Shaping a minibinder for the surface of Cmr5

How does a small protein grip a surface where oily side chains sit right beside charged ones? It has to cover the hydrophobic parts without leaving a charge cut off from both water and a partner. That is the problem posed by this site on Cmr5, a CRISPR type III-B/RAMP module-associated protein from Pseudomonadota.

The target sequence, possibly one domain of the protein, is: MSAGNPRSLDLRSHRVARAAYARVEARKADEQRKKYGALVHKLPGMILQNGLAQTTGFLLAKAQKEPHAYAVLEDLVDVLTRSGSSTIQGGATGLHQRVIAADLNETLLLTRRALEAAGWMKRYVQGVLRIDATGTAEGDDAA

Our starting binder has 89 residues: NVKELNKFLFSTMGSMKYASGAIKKNDVKKLKISLKTLKKILKKIEKFLKDSKGSNDEEIIEFRMFFENFREDIKEFIKEIKELLKENS

Every structure and outcome here is a computer prediction of binding, and none is a measurement.

The binder meets Cmr5 with its first and third helices. They cover a helical patch around the target's W120, K122 and R123, and extend to a loop carrying its L9 and L11. Each variant adds one binder mutation to the running best and is compared with it.

We begin with E58V, in the third helix, and predicted affinity rises. Glutamate and valine alike only graze the target's G45 and Q49. Elsewhere, binder N6 gains a hydrogen bond to target R123, and binder E80 leaves target L9. Shedding an unpaired charge may help, though the contacts do not settle it. We keep V58.

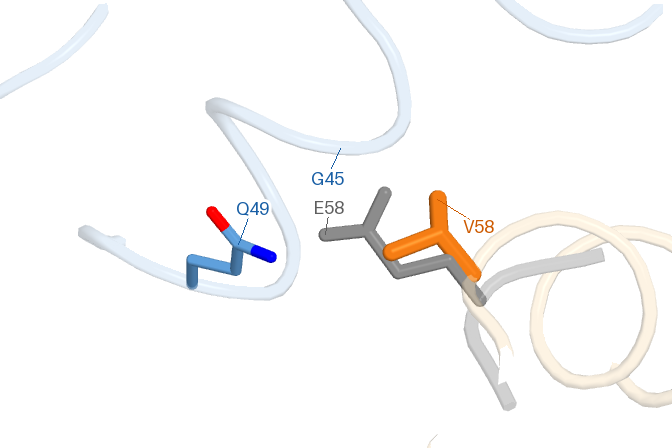
E58V beside target G45 and Q49, with the old side chain in gray, the new one in orange and target residues in blue. These views use one predicted model apiece and draw its polar contacts as dashes; the text counts only contacts that most of the models share.

F77H, farther along that helix, is predicted to be helpful. Histidine rests against target L11 as phenylalanine did, but the binder's first helix gains contacts: M13, I23 and K24 reach the target's A17, R7 and L9, respectively. Perhaps the smaller, more polar ring lets the binder settle differently. H77 is carried forward.

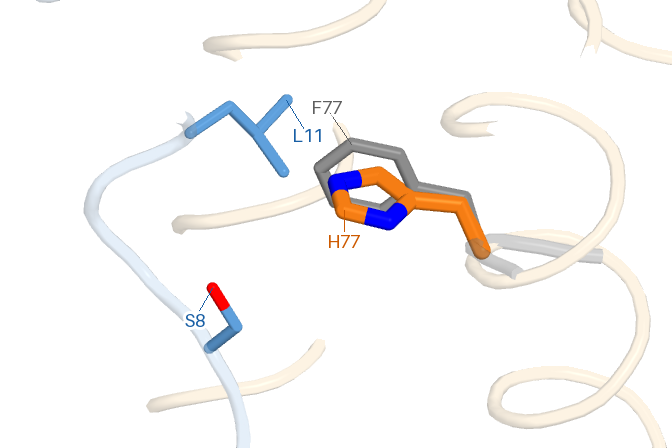
F77H near target S8 and L11, with the old binder laid onto the new pose.

With E62M, also in the third helix, predicted affinity rises. The glutamate lay against target P44 and formed salt bridges with K122 and R123. Methionine gives up the bridges, keeps P44 and adds target L115, while binder F70 gains target H14. Burying a charge is costly, so a flexible hydrophobic chain may suit this spot better. M62 joins the running best.

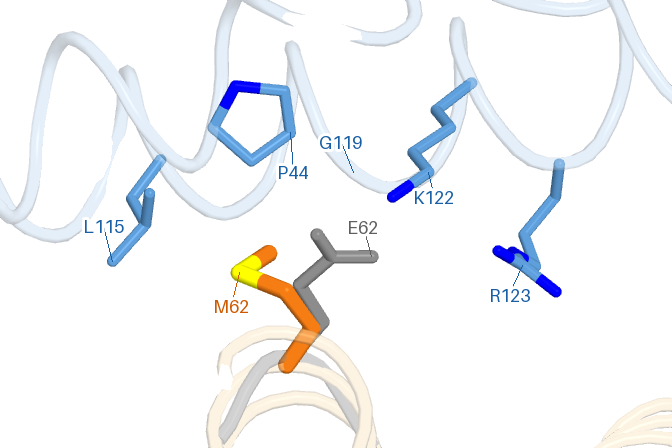
E62M among target P44, L115, G119, K122 and R123.

Next comes F70I in the third helix, and predicted affinity falls sharply. The phenylalanine spans the target's S13, H14 and W120, whereas isoleucine only brushes S13. Binder M13, V58 and F63 lose contacts too. A short, branched chain apparently cannot fill the ring's space, so F70 stays.

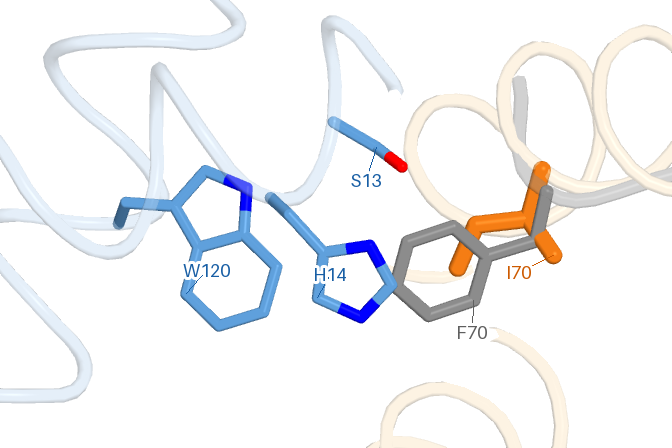
F70I with target S13, H14 and W120.

One turn back, F66M is predicted to be very harmful. The ring lies over the target's G119, W120 and R123, and with methionine the binder cannot be placed reliably. Glycine leaves room for a broad, flat neighbor, which may be why a slender hydrophobic chain is not enough.

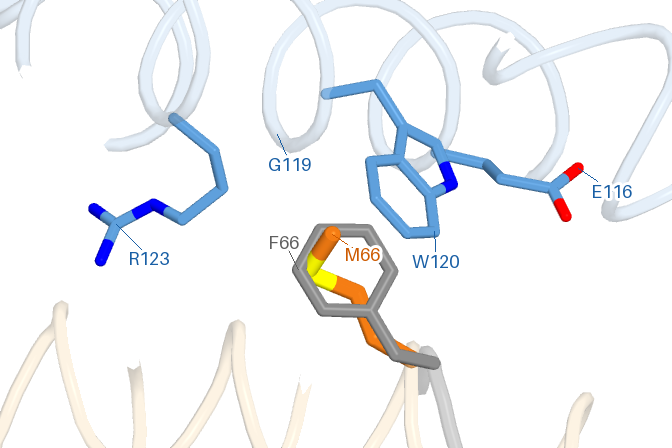
F66M with target E116, G119, W120 and R123.

Moving to the first helix, we try S20E, and predicted affinity falls steeply. Both side chains touch target L9, but binder F70 loses target H14. The longer, charged glutamate may nudge the binder out of position.

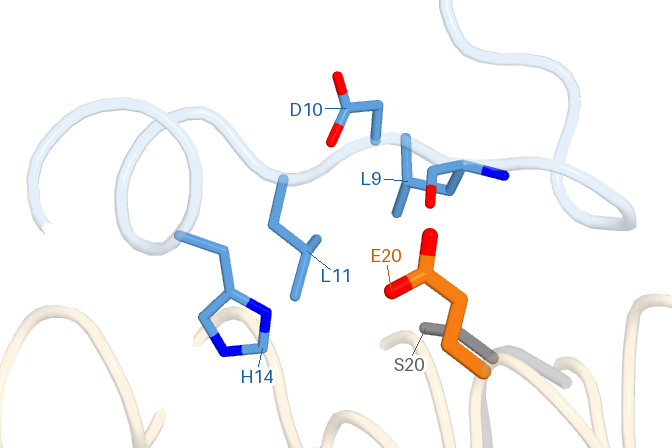
S20E near target L9, D10, L11 and H14.

For F10Q, earlier in the first helix, the fall in predicted affinity is large. Phenylalanine nestles against the target's W120 and Y124, while the glutamine variant yields no dependable complex. A polar amide is probably a poor partner for these aromatic rings.

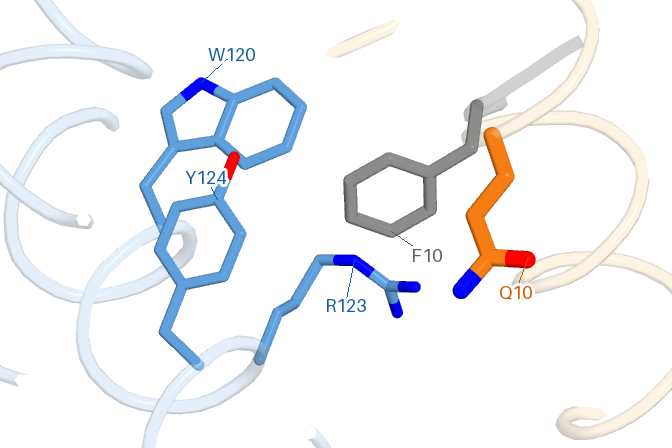
F10Q with target W120, R123 and Y124.

E59A, in the third helix, is predicted to be strongly harmful. This glutamate pairs with the target's K122 and R123, which alanine cannot do, and the binder's placement becomes uncertain. With E62 already replaced, E59 supplies the remaining salt bridges to that pair, which may explain why the two glutamates behave so differently.

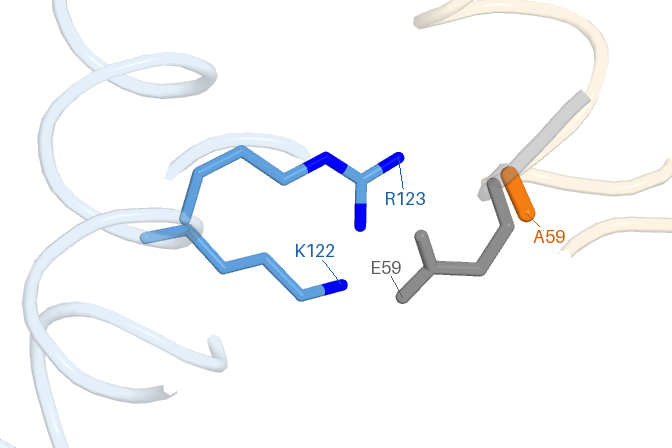
E59A facing target K122 and R123.

With K24M, in the first helix, predicted affinity falls. Methionine touches target L9 just as lysine does, so the contacts do not explain the difference. We keep the lysine.

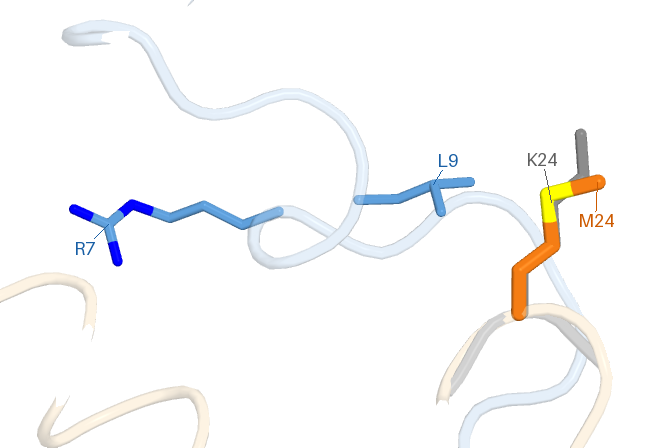
K24M beside target R7 and L9.

M13I, midway along the first helix, is predicted to do substantial harm. Methionine fits among the target's H14, A17 and W120, but isoleucine gives no trustworthy arrangement to inspect. Its shorter reach and its branch near the backbone are plausible causes.

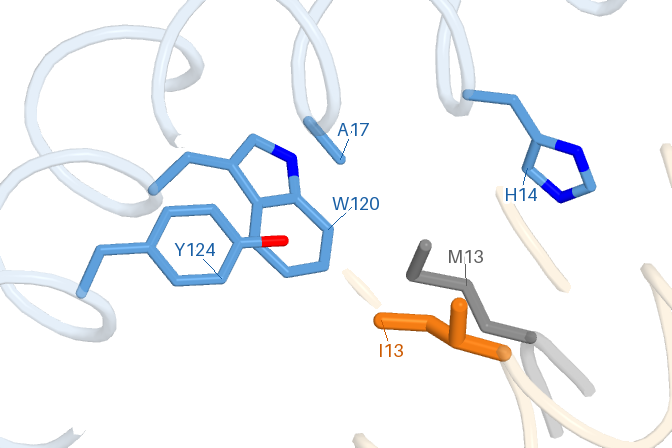
M13I with target H14, A17, W120 and Y124.

We return to the binder's position 20 with S20V, and predicted affinity falls a long way. Valine keeps the contact with target L9, and binder F70 again loses target H14. Since a neutral replacement also does badly, size is a likelier explanation than charge: both valine and glutamate are bulkier than serine.

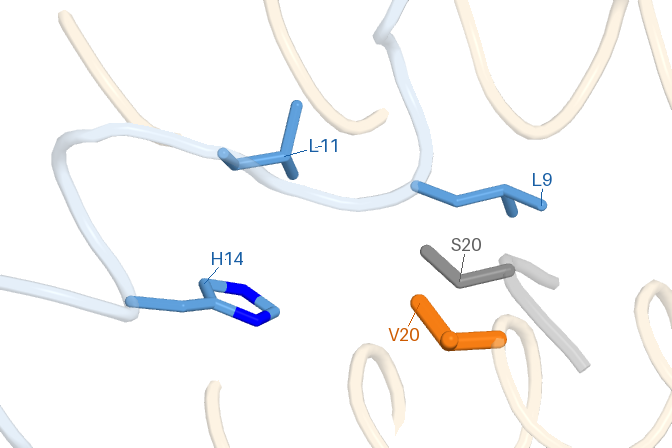
S20V near target L9, L11 and H14.

M13L, in the same helix, brings a steep fall in predicted affinity. Leucine retains the target's H14 and W120 but misses A17, while binder F63 and F70 slip off target R123 and H14, respectively. Together with isoleucine, this suggests that the site needs methionine's long, unbranched shape.

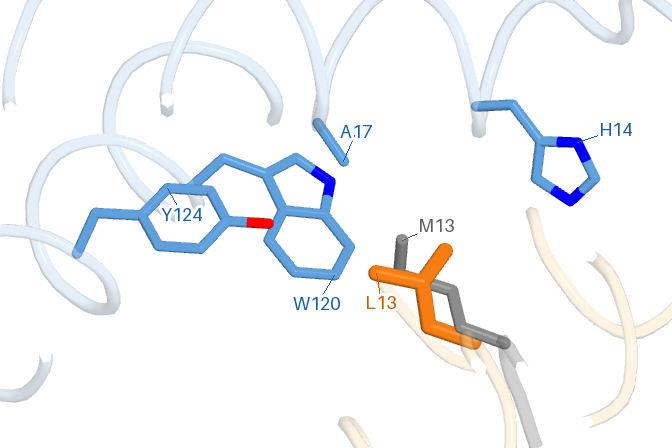
M13L with target H14, A17, W120 and Y124.

A turn away, F10L is predicted to be very harmful. Where phenylalanine met the target's W120 and Y124, leucine leaves no convincing bound structure. A polar and an aliphatic replacement have now both fared poorly, which points toward the size and flat face of the ring.

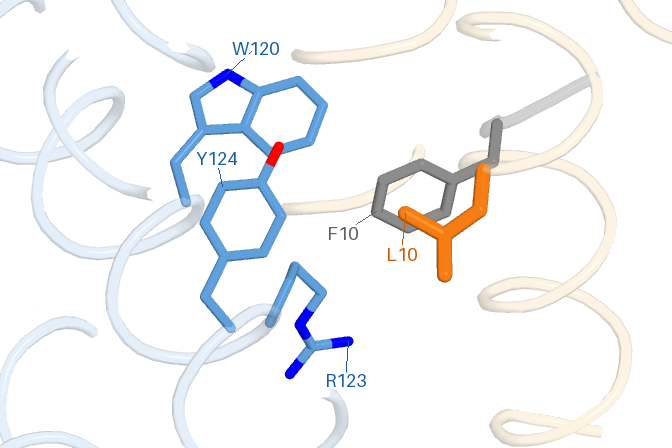
F10L with target W120, R123 and Y124.

Predicted affinity falls with E80V, late in the third helix. In the running best, this glutamate has no lasting partner on the target. Valine picks up target R7, but binder F70 loses target H14. A new contact at the edge may not repay a disturbance nearer the center.

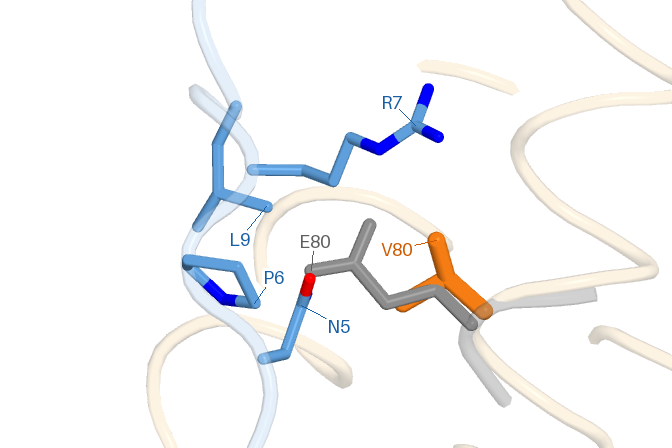
E80V near target N5, P6, R7 and L9.

When we make K17Y in the first helix, predicted affinity falls sharply. Neither side chain does more than skim target H14. Binder F10 gains target R123, but binder M13 and F70 both lose H14. The bulky ring seems to unsettle its neighbors while adding little of its own.

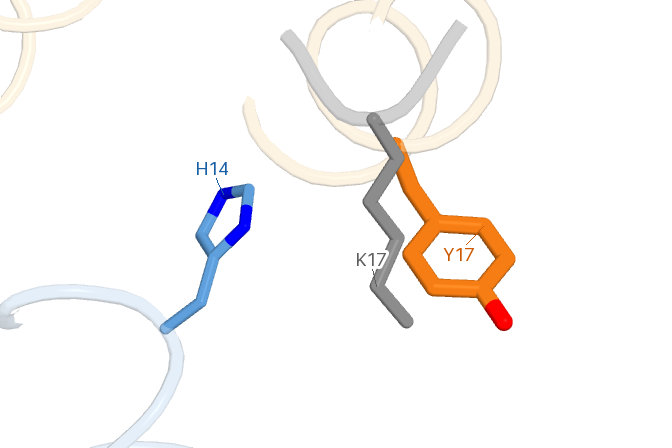
K17Y beside target H14.

N69R, in the third helix, is predicted to be highly harmful. Asparagine hydrogen-bonds to target E116, whereas arginine puts a positive charge near the target's R12 and R113. Binder F63 also loses target R123, and binder F70 loses target H14. Repulsion and the missing bond probably both contribute.

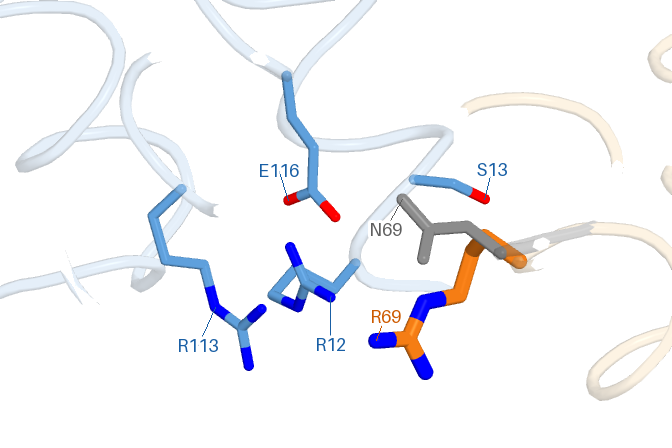
N69R among target R12, S13, R113 and E116.

With N6Q, early in the first helix, predicted affinity falls greatly. Asparagine scarcely reaches target R123, and the longer glutamine forms a hydrogen bond with it, while binder F70 loses target H14. That loss also accompanies the milder E80V result, so the contacts do not fully account for so large a drop.

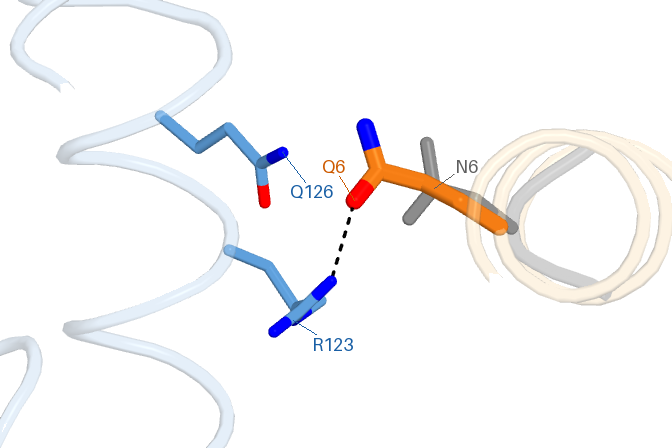
N6Q near target R123 and Q126.

The best design overall carries E58V, F77H and E62M, and its predicted affinity is far above that of the start.

Its sequence is: NVKELNKFLFSTMGSMKYASGAIKKNDVKKLKISLKTLKKILKKIEKFLKDSKGSNDVEIIMFRMFFENFREDIKEHIKEIKELLKENS

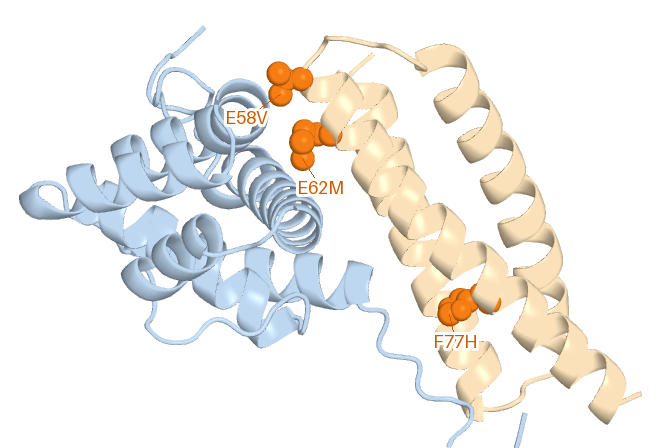
The final complex, with the target in pale blue, the binder in pale orange and the side chains that differ from the start as orange spheres.

So what does Cmr5 want from a binder? The predictions favor a closely fitted hydrophobic core around target W120, with aromatic rings at binder positions 10, 66 and 70 and an unbranched methionine at 13. Beside that core, they prefer valine at 58 and methionine at 62 to glutamates, facing the target's P44, G45, L48 and L115, where binder I61 and M65 also lie.

They also favor particular polar residues: glutamate at binder position 59 for the target's K122 and R123, asparagine at 69 for target E116, and a small serine at 20 against target L9. Histidine is preferred to phenylalanine at binder position 77, possibly through an indirect effect on the fit.

The changes to avoid, by these predictions, are trading the core rings for nonaromatic chains, branching at binder position 13, adding bulk at 20 and placing a positive charge at 69. Binder N6, K17, K24 and E80 also fare better than the replacements tried. An extra contact at the rim is no assurance of higher predicted affinity, especially when the fit around target H14 loosens with it.